Student: The target is a DUF1257 domain-containing protein from a Chloroflexota bacterium, possibly just one domain of it. The site combines a helical face, the strands beside it and nearby loops. The binder is a nanobody, numbered sequentially rather than by an antibody scheme.

Target: MSHFTRVRTQFRDLDRMRTALVDLGYTVEEGAVRGYQGRQEKADIVVRTDTDFDIGFRREGESVIMVGDFWGLRINRSEFLQQVTQRYAYLTVSEQAAANGWQMTTEEVQEDGSIRLVMQRWA

Starting nanobody: QVQLQESGGGLVQAGGSLRLSCKASGIPFNTYVPTWYRQAPGKERELVALIFLSGTSATVDSVKGRFTISRDNVQNTVYLEMNNLKPEDTAVYYCNAQNLLTDEDYWGQGTQVTVSS

Folding the sequences together gives this model.
Amino acid sequence: MSHFTRVRTQFRDLDRMRTALVDLGYTVEEGAVRGYQGRQEKADIVVRTDTDFDIGFRREGESVIMVGDFWGLRINRSEFLQQVTQRYAYLTVSEQAAANGWQMTTEEVQEDGSIRLVMQRWA
Amino acid sequence: QVQLQESGGGLVQAGGSLRLSCKASGIPFNTYVPTWYRQAPGKERELVALIFLSGTSATVDSVKGRFTISRDNVQNTVYLEMNNLKPEDTAVYYCNAQNLLTDEDYWGQGTQVTVSS
Repeated sequence: MSHFTRVRTQFRDLDRMRTALVDLGYTVEEGAVRGYQGRQEKADIVVRTDTDFDIGFRREGESVIMVGDFWGLRINRSEFLQQVTQRYAYLTVSEQAAANGWQMTTEEVQEDGSIRLVMQRWA
Repeated sequence: QVQLQESGGGLVQAGGSLRLSCKASGIPFNTYVPTWYRQAPGKERELVALIFLSGTSATVDSVKGRFTISRDNVQNTVYLEMNNLKPEDTAVYYCNAQNLLTDEDYWGQGTQVTVSS
């Protein structure tokens, strides 16, 4: 029996998800997710780590599932998903803003590291 | 059963201030992007401000420096601080919460802001 964990997610746009992962600094490929003792599982997105263990995302029907052998990974699953979700949300808003003629620019970086953005009409 | 309830609207003279609140129930805000919109009579609904879970926020340039969006995750509430109000800010202000992973969204009923000259 595999140690792979499969988690249903709310993600639906794999291309945006791929972009979010690259923006966060991950190496992203297609193919097989590597797990404990050389076990593998196919995924549409494979996130390579600095270990022999990968994180995968696979569409199953309308759902995107996350697959990984998290026993062997050095990544907290919940923190990882939160980071991906936040970047995905930012990319979604940025795309929607651009489609409506808005450009987001940085006005100020706050003391706590958060960013104040301004949306401007670029005509 | 998701509910968004705006409050804090009212009548104020130009140069004045108001704070709008949007309290959410039935959703955790962690996968949603709370957003304020406004709609003046005879105009289309327009974006005003939004805020991400991280605290990163965005406002449209027409209210830059006058409006600030913030969130209180304990109270599950989002605020819009409106300063130096102008008559052109007169509108019904709506709270929206969109789950950008699923395109699911919810709207409040709106709160009227009227700025007299």

How do they meet?

Tutor: Every structure and binding outcome here is predicted, with nothing measured. The binder's CDR2 pairs backbone to backbone with the target strand carrying Ile115, Leu117 and Met119, while its Leu50 and Phe52 rest against the target helix around Val93. In CDR3, Leu100 meets that helix too, and Leu101 nestles among target Gln10, Phe11, Thr85 and Tyr88.

Student: What does S57P+L101A do to the starting design?

Tutor: It is expected to reduce affinity sharply, and no reliable pose emerges. Binder Ser57 makes backbone hydrogen bonds with target Ile115 and Leu117, and proline lacks the amide hydrogen such pairing uses. Alanine also removes most of the Leu101 side chain. Either could be responsible.

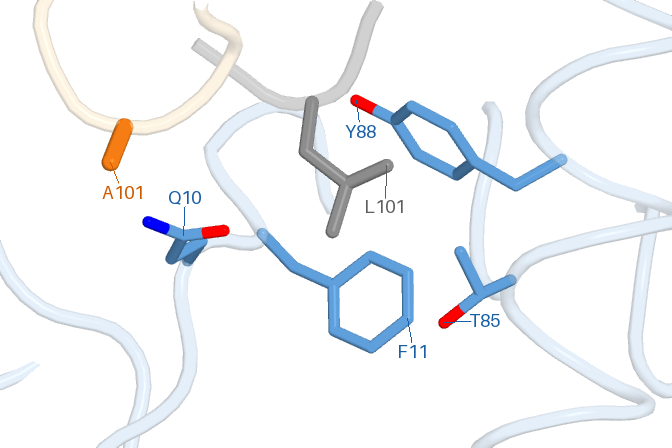
L101A, overlaid on the earlier pose, near target Gln10, Phe11, Thr85 and Tyr88, with the old side chain gray, the new orange and the target blue. Here and below, any dashes link polar atoms that lie close in one sampled model; a bond that most other predictions lack is treated as absent in the text.

Student: How about F52I+S54L?

Tutor: Computed binding holds level. Ile52 keeps phenylalanine's contacts with target Ala89, Tyr90 and Val93. Where Ser54 only grazes the target, Leu54 makes a backbone hydrogen bond to its Gln86. A bond to target Ile115 shifts from binder Thr56 to Gly55, so gains and losses may cancel.

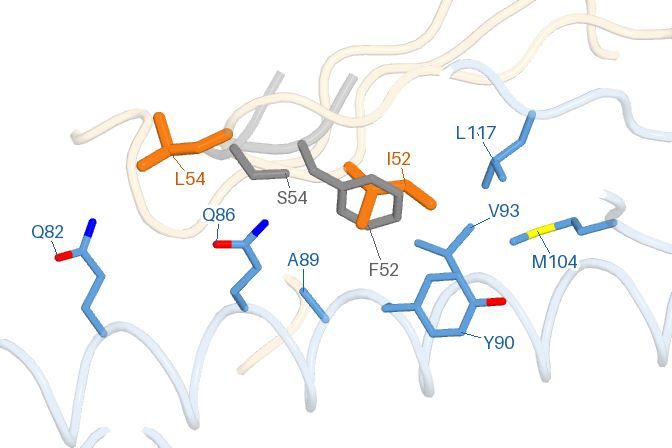
F52I+S54L near target Gln86, Ala89, Tyr90 and Val93.

Student: And L53I+S57A?

Tutor: That mutant ranks worse, with an uncertain pose. In the running best, Leu53 touches target Gln82 and Ser57 pairs with the strand. Alanine can still make backbone bonds, so the cost may lie in the missing hydroxyl or in isoleucine's different branching.

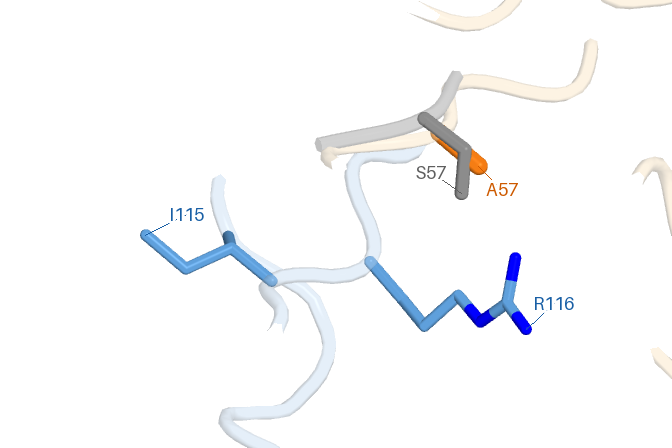
S57A beside target Ile115 and Arg116.

Student: What happens with S57V+L101V?

Tutor: The modelled interaction gets weaker, and the binder cannot be placed with confidence. Valine generally suits strands, but it too lacks the hydroxyl. At 101 it may be too short to reach target Phe11 and Tyr88 as leucine does.

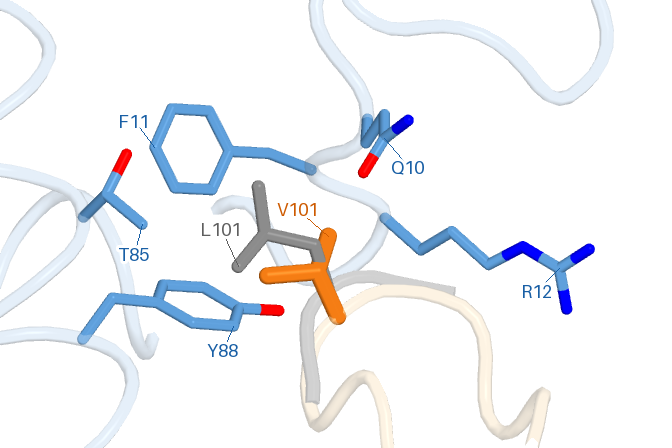
L101V near target Gln10, Phe11, Thr85 and Tyr88.

Student: What about the larger isoleucine, in S57I+L101I?

Tutor: Computed binding goes down, again without a dependable pose. Ile101 matches leucine's size, so volume there is not enough to rescue the pair. Its shape could matter, or the nonpolar residue at 57 could account for everything.

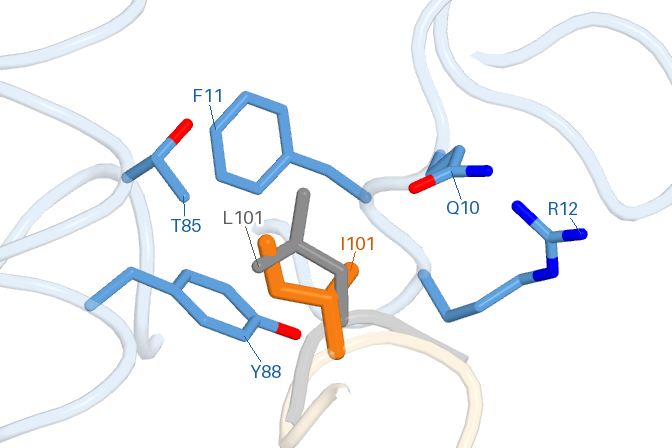
L101I near target Gln10, Phe11, Thr85 and Tyr88.

Student: How does S54D+S57T fare?

Tutor: It is expected to enhance affinity and becomes the running best. Asp54 lies against target Gln86 and hydrogen-bonds to it, where serine hardly reaches. Thr57 preserves the pairing with target Ile115 and Leu117, combining a hydroxyl with strand-friendly branching. Both are plausible contributors.

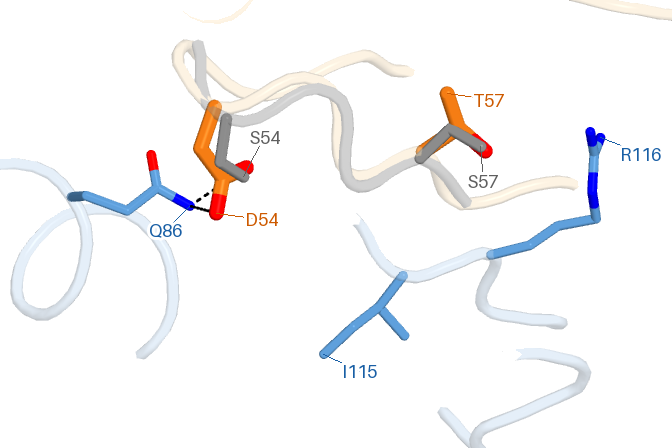
S54D+S57T with target Gln86, Ile115 and Arg116.

Student: On that design, what does F52Y do?

Tutor: It is expected to be a weaker binder. Tyr52 still meets target Ala89, Tyr90 and Val93, but loses the contact Phe52 now has with Gln86. The added hydroxyl probably fits poorly in this largely nonpolar patch.

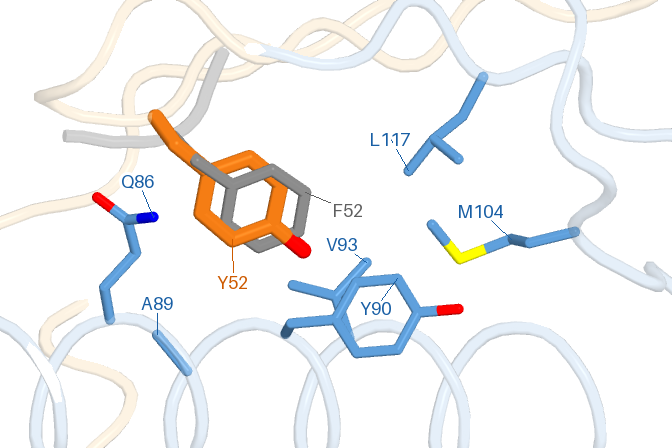
F52Y among target Gln86, Ala89, Tyr90 and Val93.

Student: And D54N+N99A?

Tutor: Predicted affinity stays about the same, so neither is kept. Asn54 retains the hydrogen bond to target Gln86 and adds one through its backbone, suggesting that the negative charge is dispensable. Ala99 gives up a marginal contact with target Gln10. Elsewhere, binder Val33 gains target Val93, while contacts with target Gln82, Thr92 and Phe11 lapse.

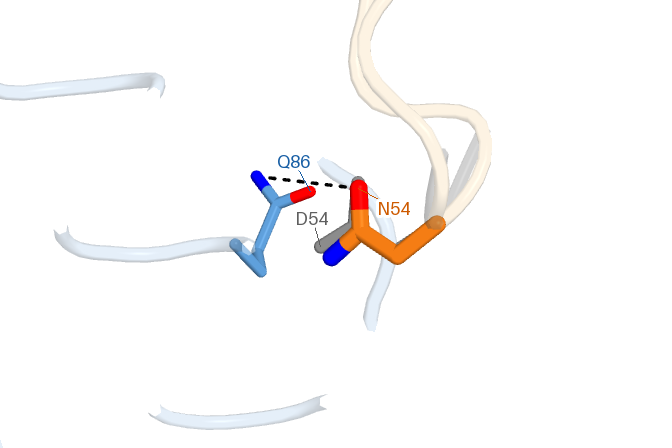
D54N beside target Gln86.

Student: What comes of G55S+A58P?

Tutor: It ranks far worse and has no trustworthy pose. Binder Gly55 skims target Ser114 and Ile115, and Ala58 sits against Leu117 and Met119. Proline could distort the paired strand, while serine could restrict a turn that relies on glycine's flexibility.

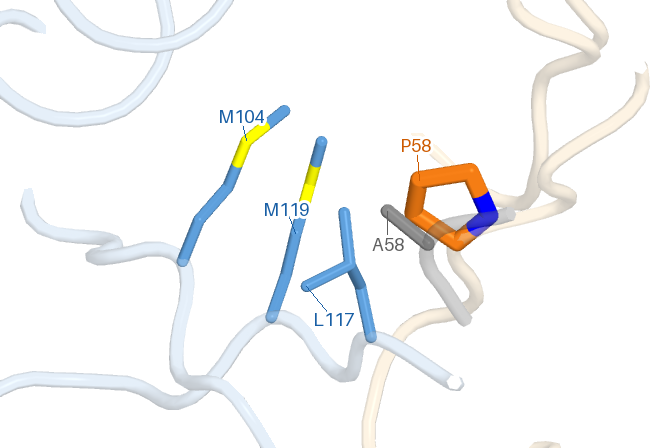
A58P near target Met104, Leu117 and Met119.

Student: What about T56Y?

Tutor: Computed binding goes down steeply, and the pose becomes unreliable. Thr56 hydrogen-bonds to the backbone of target Ile115 and fits against Ile115 and Leu117. Tyrosine's bulky ring probably crowds that strand and holds its hydroxyl too far out to substitute.

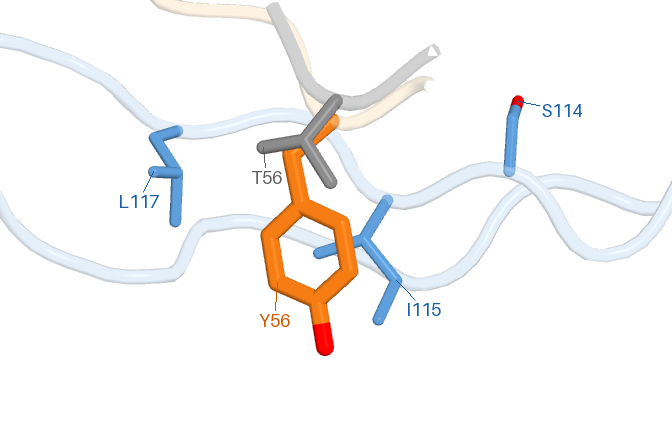
T56Y near target Ser114, Ile115 and Leu117.

Student: How does L100P compare?

Tutor: The modelled interaction gets stronger, making this the running best. Leu100 touches target Ala89, Thr92 and Val93; Pro100 keeps Ala89 and forms a backbone hydrogen bond to Thr92. Binder Gln98 also gains a bond to target Gln96. Proline may hold CDR3 in a favorable shape, outweighing the loss of Leu53's contact with target Gln82 and Thr56's bond to target Ile115.

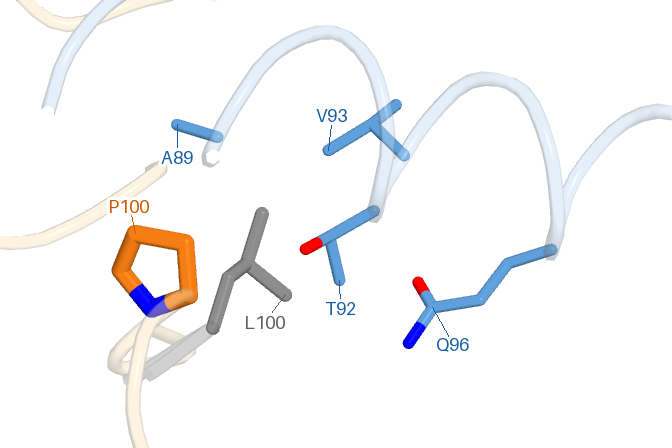
L100P with target Ala89, Thr92, Val93 and Gln96.

Student: With that proline in place, what of Q98F+D103E?

Tutor: This is expected to be a stronger binder, and both changes carry forward. Phe98 trades the hydrogen bond to target Gln96 for a ring lying across Thr92, Val93 and Gln96. Asp103 only brushes the helix, whereas the longer Glu103 forms a salt bridge with target Arg16, touches Thr92 and bonds to Gln96. Binder Pro100 also settles against Thr92. The two changes' shares cannot be separated.

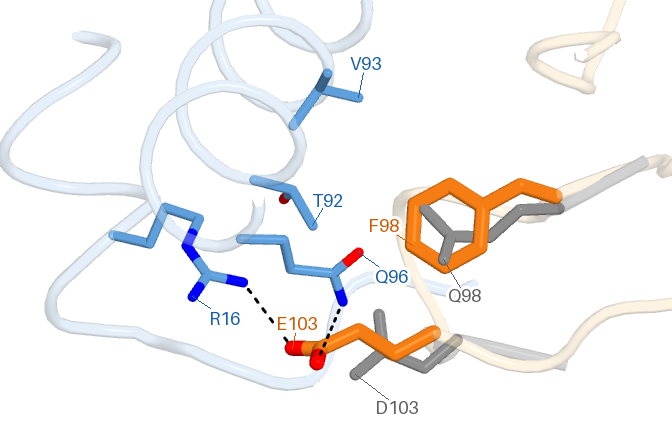
Q98F+D103E with target Arg16, Thr92, Val93 and Gln96.

Student: And F52I+L101W?

Tutor: It is expected to reduce affinity greatly. Ile52 keeps the helix contacts, and Trp101 keeps leucine's partners while adding a hydrogen bond to target Gln10. However, binder Asn99 and Thr102 both lose their hold on Gln10. Since F52I appears in an earlier neutral pair, tryptophan's bulk is the likelier culprit, perhaps by displacing its neighbors.

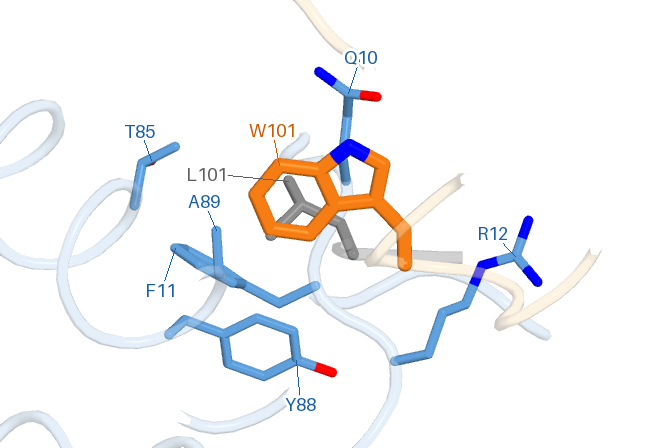
L101W among target Gln10, Phe11, Thr85 and Tyr88.

Student: What does L53S+N99H give?

Tutor: It ranks about level with the running best. Position 53 is by now peripheral, scarcely reaching target Gln86 as leucine or serine. His99 retains asparagine's hydrogen bond to target Gln10 and leans against it, while binder Pro100 loses its packing against target Thr92.

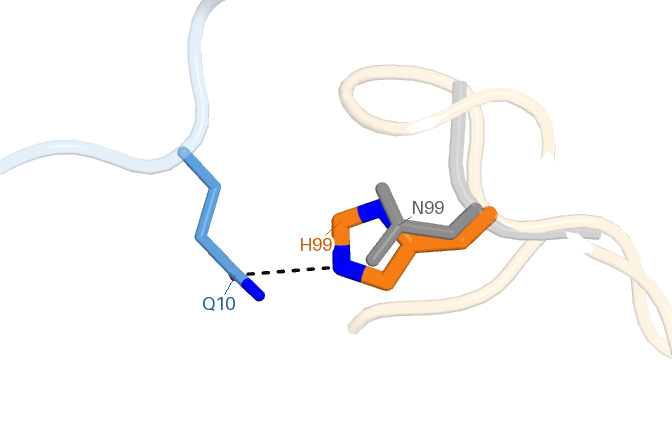
N99H beside target Gln10.

Student: How about T31D+E104V?

Tutor: Computed binding is essentially unchanged. Neither binder position has a lasting contact with the target before or after, which probably explains why altering their charges matters so little.

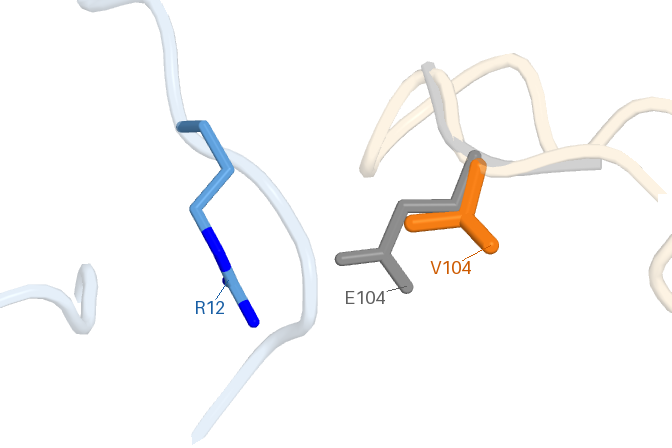
E104V near target Arg12.

Student: And P34M+E104V?

Tutor: The modelled interaction is about as strong as before. Met34 and Val104 stay out of steady contact, like the residues they replace. Binder Pro100 loosens against target Thr92 at no evident cost.

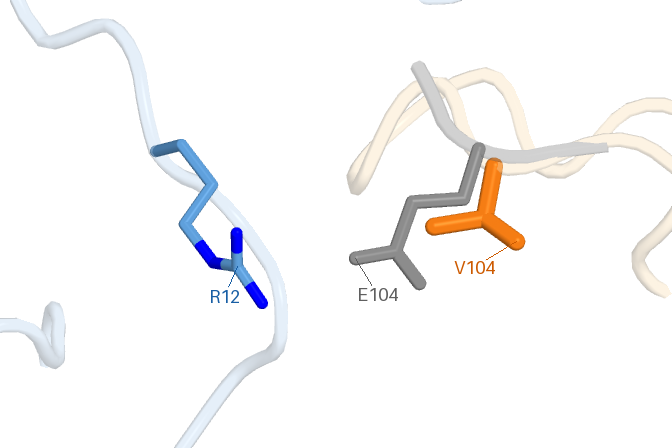
E104V with target Arg12 nearby.

Student: What happens with N30S+D105Q?

Tutor: It is expected to leave affinity much as it is. Neither position engages the target consistently in either form, so these polar swaps seem to have little to act on.

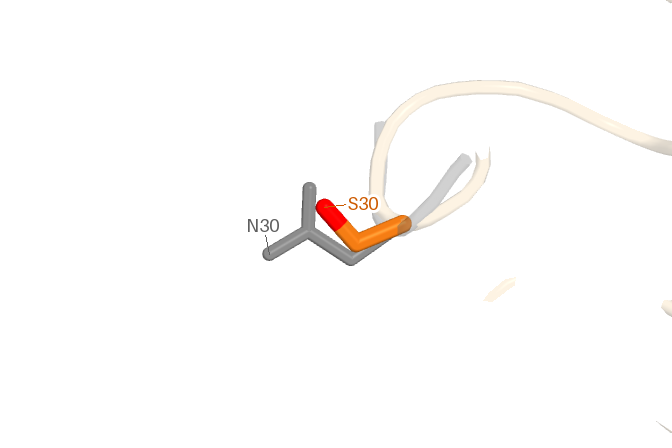
N30S, with no target residue close enough to draw.

Student: And A58F+T59N?

Tutor: That mutant ranks far worse. Phe58 adds target Tyr90 and Met104 to alanine's partners, Leu117 and Met119, and Asn59 keeps threonine's backbone bonds to those two. Yet binder Val33 and Leu50 both lose target Val93. The ring may wedge the binder off the helix, though asparagine's lower strand preference could also contribute.

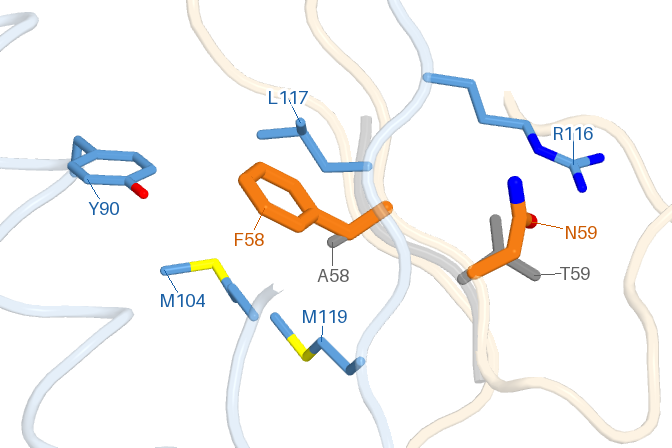
A58F+T59N with target Tyr90, Met104, Leu117 and Met119.

Student: Which design is best overall?

Tutor: The one carrying S54D+S57T+Q98F+L100P+D103E. It is expected to be a much stronger binder than the starting design, and its predicted interface is confident.

Its sequence is: QVQLQESGGGLVQAGGSLRLSCKASGIPFNTYVPTWYRQAPGKERELVALIFLDGTTATVDSVKGRFTISRDNVQNTVYLEMNNLKPEDTAVYYCNAFNPLTEEDYWGQGTQVTVSS

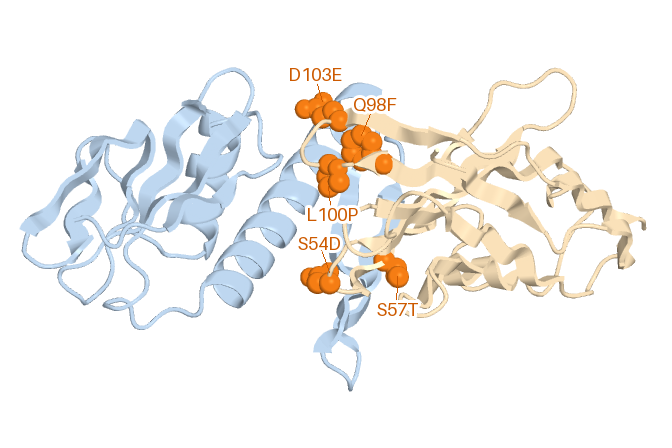
The final complex, with the target pale blue, the binder pale orange and side chains that differ from the start as orange spheres.

Student: So what does this target want from a binder?

Tutor: The predictions favor an intact backbone pairing of binder Thr57, Thr59 and Asp61 with target Ile115, Leu117 and Met119. Around it they favor compact residues: Gly55, Thr56, Ala58 and a small hydroxyl side chain at 57. The binder's framework supports this edge, with Leu47 and Val60 against target Met119 and Lys64 forming a salt bridge to target Glu107.

On the helix, they favor nonpolar binder residues at 33, 50, 52 and 98 around target Val93, proline at 100, and a hydrogen-bonding partner for target Gln86 at 54. Binder Glu103 supplies the reach and charge for target Arg16, and leucine remains the preferred fit at 101. Binder positions 30, 31, 34, 104 and 105 appear tolerant.

They disfavor tyrosine at 52 or 56. Less certainly, because the changes come in pairs, they disfavor proline in the paired strand, nonpolar residues at 57, and large rings at 58 or 101, where extra contacts come with losses elsewhere.